# Fitting an antibody to a mixed nonpolar and charged surface

The target, a sequence from bacterial tungsten formylmethanofuran dehydrogenase, presents largely nonpolar helical patches beside loops bearing charges and exposed backbone groups. An antibody Fv must cover the former without stripping water from the latter and leaving them unpartnered. All structures and binding outcomes here are computed, not measured.

Target sequence: MAKIIIDQERCKGCELCIPACPKHIIIMSENFNKKGYYPAEQINPEECTGCAFCALTCPDVAIEVYK

Starting design: VH: QVQLVQSGAEVKKPGSSVKVSCKASGGSLSFSLVSWVRQAPGQGLEWMGWIIPIIGKPNYAQKFQGRVIITADESSNTAYMELNSLKSEDTAVYYCAKYRYRHDPSGPHGGSRPLPIWGQGTMVTVSS VL: DIVLTQTPLSLPVSLGDQASISCRSSQSLLYSYGRNRLHWYLQKPGQSPKLLIYKASNRASGVPDRFSGSGSGTDFTLKISRVEAEDLGVYFCSQDLNYTQFTFGAGTKLELK

Numbering runs sequentially along each chain rather than following an antibody scheme. The starting design is the first lead.

## 1. Heavy-chain His109Arg + light-chain Tyr99Pro

His109 hydrogen-bonds through its backbone to target Glu15, while Tyr99 lies against target Ile18, Pro19 and His24. The predicted consequence of these substitutions is preserved binding, and the lead stands. In a shifted pose, Arg109 meets target Phe32, Gly36 and Tyr38, and Pro99 loses Ile18. New salt bridges from light-chain Arg37 and Lys55 to target Glu15 may offset the losses.

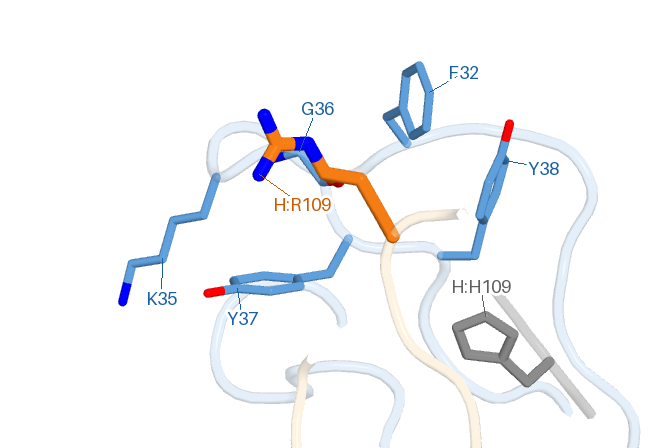
Heavy-chain His109Arg near target Phe32, Gly36 and Tyr38, with the old binder laid onto the new pose (old side chain gray, new orange, target blue). Each close-up shows one of several predicted models, with close polar atoms joined by dashes; the description keeps to bonds found in a majority of the models.

## 2. Light-chain Tyr99Arg

The same CDR-L3 tyrosine covers target Ile18, Pro19 and His24. One would expect the Tyr99Arg variant to bind far more weakly than the current lead. No reliable pose emerges, plausibly because a charged group suits this largely nonpolar patch poorly.

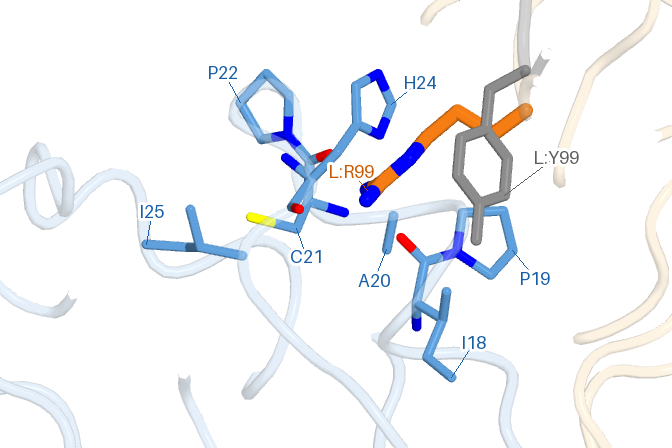
Light-chain Tyr99Arg, laid onto the earlier pose, near target Ile18, Pro19 and His24.

## 3. Light-chain Tyr31Val

Tyr31, in CDR-L1, has no consistent target partner. If Tyr31Val is introduced, the computed verdict is essentially no change, and tyrosine stays. Valine also finds no partner, so the position apparently matters little in this pose.

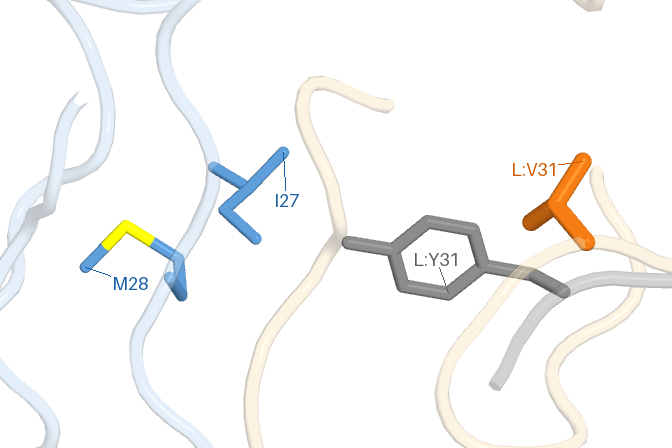
Light-chain Tyr31Val near target Ile27 and Met28.

## 4. Heavy-chain Ser32Leu + Arg113Gln

Ser32 only grazes target Leu16, and Arg113 makes no lasting contact. The variant's modelled engagement likely remains steady, leaving the lead in place. Neither new side chain adds a contact, and the pose shifts with gains and losses elsewhere that seem to cancel.

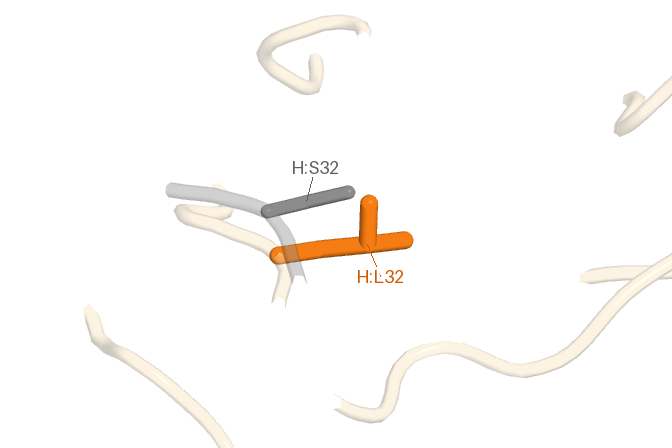
Heavy-chain Ser32Leu, with no target residue close enough to draw.

## 5. Heavy-chain Ile55Trp + Gly110Ala

Ile55, in CDR-H2, rests against target Ala20, Phe53 and Thr57, while the Gly110 backbone bonds to target Glu15. Provided both substitutions are present, the binder's hold is predicted to loosen sharply. The complex cannot be placed reliably. The indole may crowd the helices, or alanine may restrict CDR-H3.

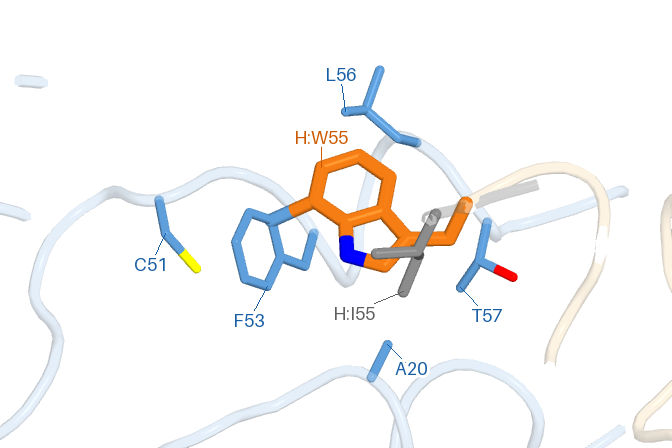
Heavy-chain Ile55Trp near target Ala20, Phe53, Leu56 and Thr57.

## 6. Heavy-chain Ile52Tyr + Gly107Tyr

Ile52 contacts target Leu16, Pro19 and Ala20, whereas Gly107 only brushes target Tyr38. The computed consequence is greatly weakened binding. No convincing arrangement is found. Either added ring could interfere, and this design alone cannot say which.

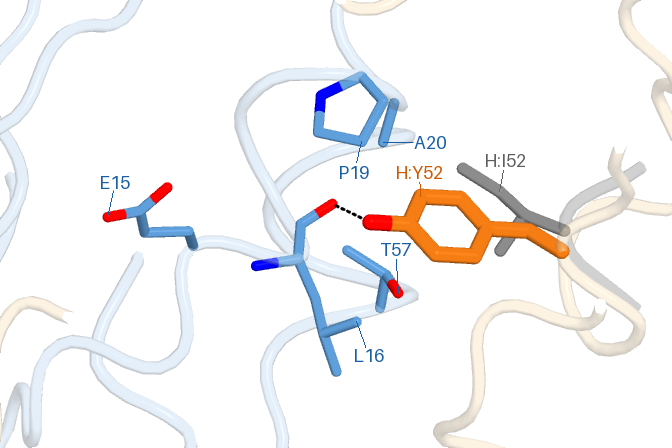
Heavy-chain Ile52Tyr near target Leu16, Pro19 and Ala20.

## 7. Heavy-chain Leu33Glu + Gly111His

Leu33 sits against target Pro19, and the Gly111 backbone bonds to target Glu15. One would expect this variant to bind much more weakly than the current lead. Its pose is undetermined. Burying a carboxylate against proline could be costly, as could inserting histidine into a close backbone approach.

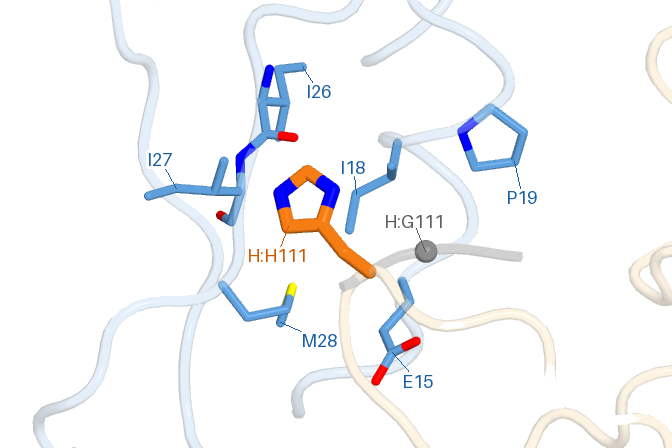
Heavy-chain Gly111His near target Glu15, Ile18 and Pro19.

## 8. Heavy-chain Gly107Tyr

Gly107, in CDR-H3, lies at the margin of target Tyr38. If Gly107Tyr is introduced alone, the predicted verdict is improvement, and it becomes the current lead. The tyrosine has no stable partner, but the pose moves. Light-chain Tyr33, Arg35 and Arg37 gain target Ser29, Tyr38 and a Glu15 salt bridge, respectively, while some CDR-H3 contacts lapse. The benefit is probably indirect, and the result implicates Ile52Tyr in design 6.

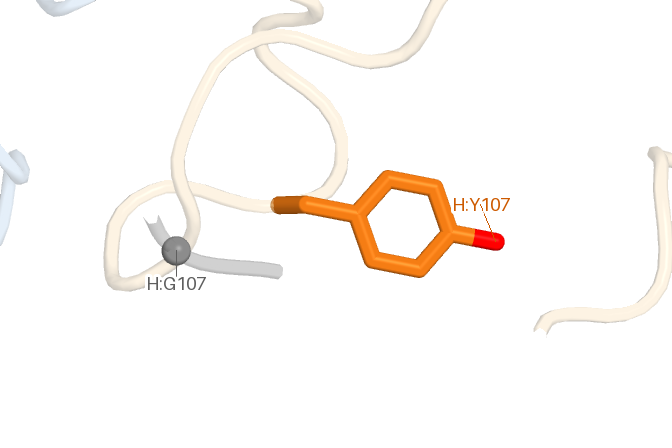
Heavy-chain Gly107Tyr, with the old binder laid onto the new pose and no target residue near enough to draw.

## 9. Heavy-chain Leu33Phe

Leu33, in CDR-H1, covers target Pro19. The Leu33Phe variant's modelled engagement likely fades, so leucine is kept. Phenylalanine touches the same proline. The contacts do not explain the decline, though a rigid ring may fit less well.

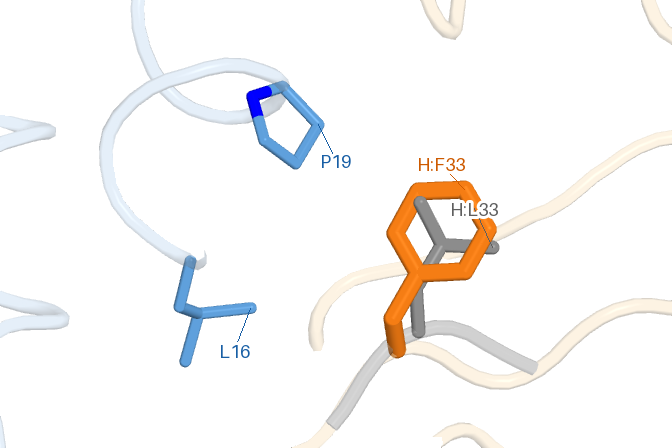
Heavy-chain Leu33Phe near target Leu16 and Pro19.

## 10. Heavy-chain Phe31Gly + Gly110His

Phe31 lies across target Thr57 and Pro59, while Gly110 now skims target Gly36 and Tyr37. With both substitutions present, the hold is expected to loosen, and neither is retained. Gly31 only grazes target Leu16, and His110 scarcely reaches target Glu15. Lost aromatic packing is a plausible cause, although histidine may contribute.

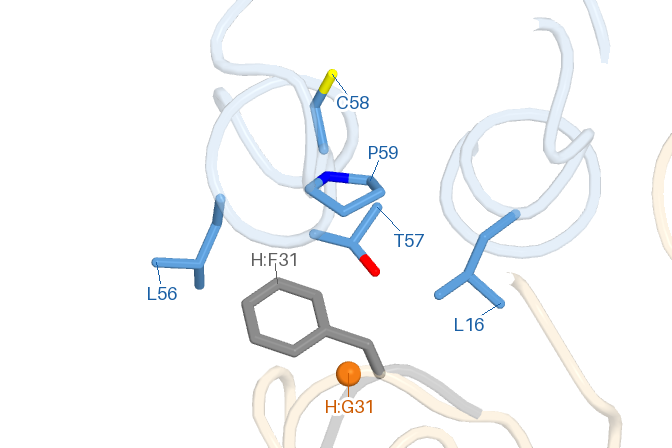
Heavy-chain Phe31Gly near target Leu16, Thr57 and Pro59.

## 11. Heavy-chain Ile52Leu + Lys57Leu

Ile52 touches target Leu16, Pro19 and Ala20, while Lys57 has no regular partner. The predicted consequence is strengthened binding, making this the current lead. Leu52 keeps Pro19 and Ala20, and Leu57 joins it at Ala20. Heavy-chain Ile55 also gains target Leu56, and light-chain Tyr31 gains target Ile27. Broader nonpolar coverage may explain the gain, but neither leucine can be credited alone.

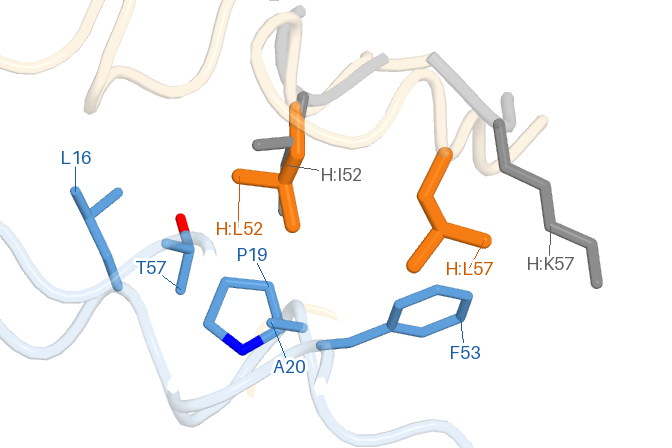
Heavy-chain Ile52Leu + Lys57Leu near target Pro19, Ala20 and Phe53.

## 12. Heavy-chain Ile55Phe

Ile55 now nestles against target Phe53 and Leu56. One would expect Ile55Phe to bind far more weakly than the current lead. Phenylalanine keeps both partners, though heavy-chain His109 loses target Phe32. These contacts hardly account for so large a drop, but together with design 5 it suggests little room for aromatic rings here.

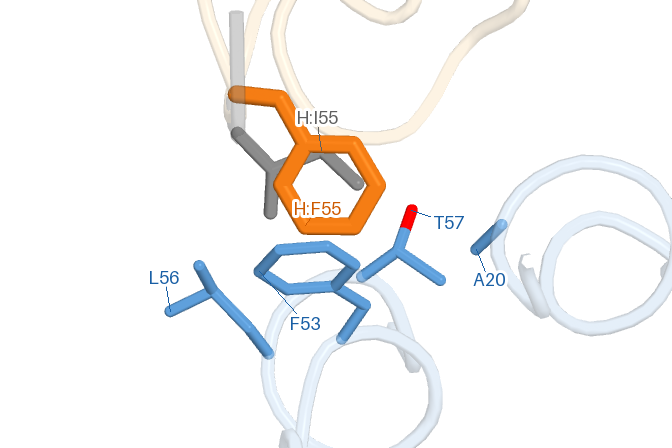
Heavy-chain Ile55Phe near target Phe53 and Leu56.

## 13. Heavy-chain Gly56Ser + Gly111Ala

Gly56 has no persistent contact, and Gly111 just reaches target Gly13 and Glu15. If both substitutions are introduced, the computed verdict is improvement, and the pair enters the current lead. Ser56 remains unpartnered and Ala111 brushes target Lys12, Gly13 and Tyr37, while heavy-chain Ser112 gains target Cys14. Replacing either glycine may steady its loop.

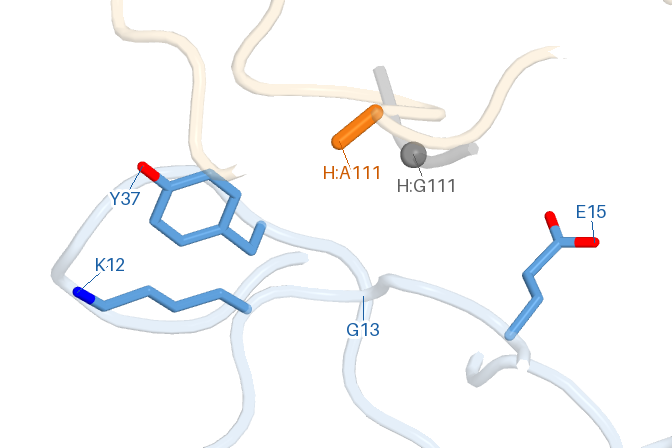
Heavy-chain Gly111Ala near target Lys12, Gly13, Glu15 and Tyr37.

## 14. Heavy-chain Tyr99Lys

This CDR-H3 tyrosine does not consistently reach the target. The variant's predicted engagement likely remains steady, so the lead is unchanged. Lysine bonds to the backbone of target Cys14 and touches target Leu16, while light-chain Arg35 loses packing against target Met28. The cost of desolvating lysine may also offset its new bond.

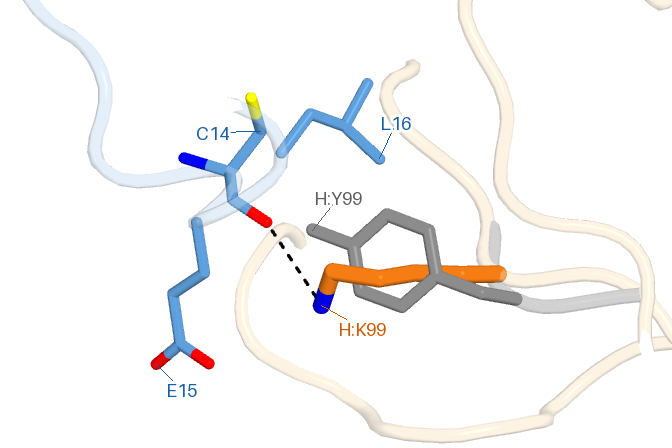
Heavy-chain Tyr99Lys near target Cys14, Glu15 and Leu16.

## 15. Heavy-chain Leu57Val + light-chain Arg37Met

Leu57 spans target Ala20 and Phe53, and Arg37 forms a salt bridge with target Glu15. Provided both substitutions are present, the modelled hold loosens, and they are set aside. Valine reaches only Phe53, methionine has no partner, and CDR-L1 loses contacts with target Ile27 and Met28. Shorter reach and lost charge pairing could each be responsible.

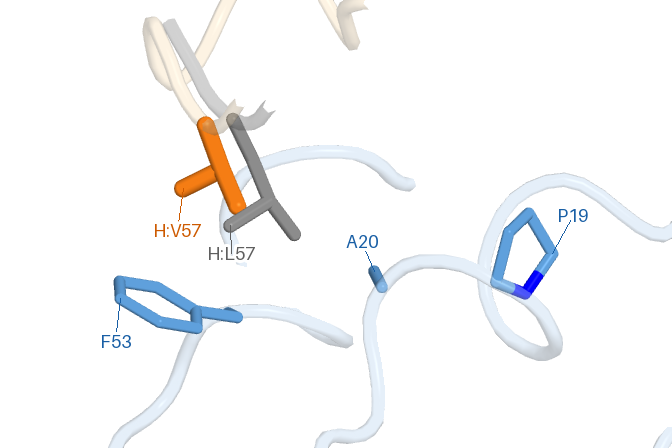
Heavy-chain Leu57Val near target Ala20 and Phe53.

## 16. Heavy-chain Leu57Lys + light-chain Tyr99Gly

Leu57 contacts target Ala20 and Phe53, while Tyr99 covers target Ile18 and Pro19 and now hydrogen-bonds to target Glu15. The predicted consequence is greatly weakened binding. Lysine retains only Phe53, and glycine merely skims Pro19. Both changes thin the nonpolar cover of one helix, probably explaining the loss, though their shares are unknown.

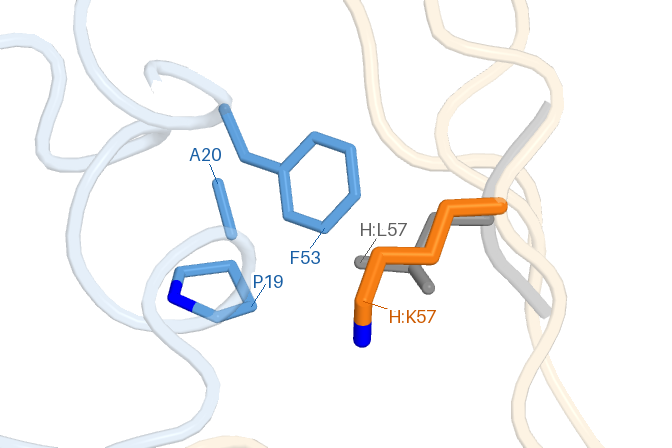
Heavy-chain Leu57Lys near target Pro19, Ala20 and Phe53.

## The resulting design

Design 13 is the best overall, carrying heavy-chain Ile52Leu + Gly56Ser + Lys57Leu + Gly107Tyr + Gly111Ala. Its interface is modelled with confidence, and its predicted binding is far better than that of the starting design.

Final sequence: VH: QVQLVQSGAEVKKPGSSVKVSCKASGGSLSFSLVSWVRQAPGQGLEWMGWILPIISLPNYAQKFQGRVIITADESSNTAYMELNSLKSEDTAVYYCAKYRYRHDPSYPHGASRPLPIWGQGTMVTVSS VL: DIVLTQTPLSLPVSLGDQASISCRSSQSLLYSYGRNRLHWYLQKPGQSPKLLIYKASNRASGVPDRFSGSGSGTDFTLKISRVEAEDLGVYFCSQDLNYTQFTFGAGTKLELK

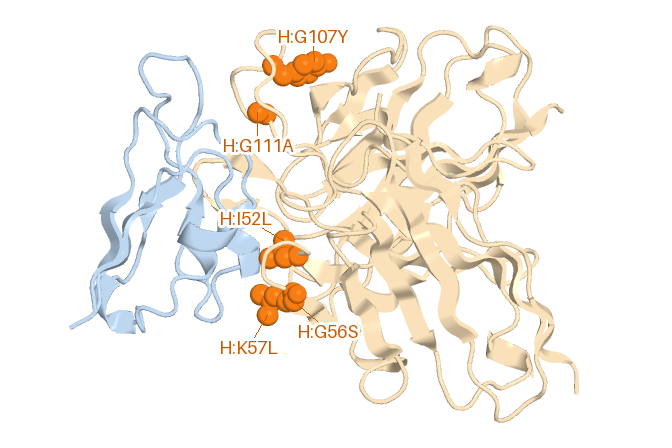
The final complex, with the target pale blue, the binder pale orange and side chains differing from the start shown as orange spheres.

## What the target asks of a binder

The predictions favor aliphatic side chains at heavy-chain positions 33, 52, 55 and 57, covering target Pro19, Ala20, Phe53 and Leu56. Aromatic residues flank them, with heavy-chain Phe31 on target Thr57 and Pro59, and heavy-chain Trp50 and light-chain Tyr99 on target Pro19.

At the polar edge, the favored model pairs target Glu15 with positively charged light-chain Arg37 and Lys55, while light-chain Tyr31, Ser32 and Arg35 hydrogen-bond to the target backbone between Ile26 and Ser29. Heavy-chain Tyr107 appears to help indirectly, and Ser56 and Ala111 are supported only as a pair.

The clearest changes to avoid are phenylalanine at heavy-chain 33 or 55 and arginine at light-chain 99. Paired substitutions also caution against a ring at heavy-chain 52, shortening heavy-chain Leu57, removing the ring of heavy-chain Phe31 or neutralizing light-chain Arg37.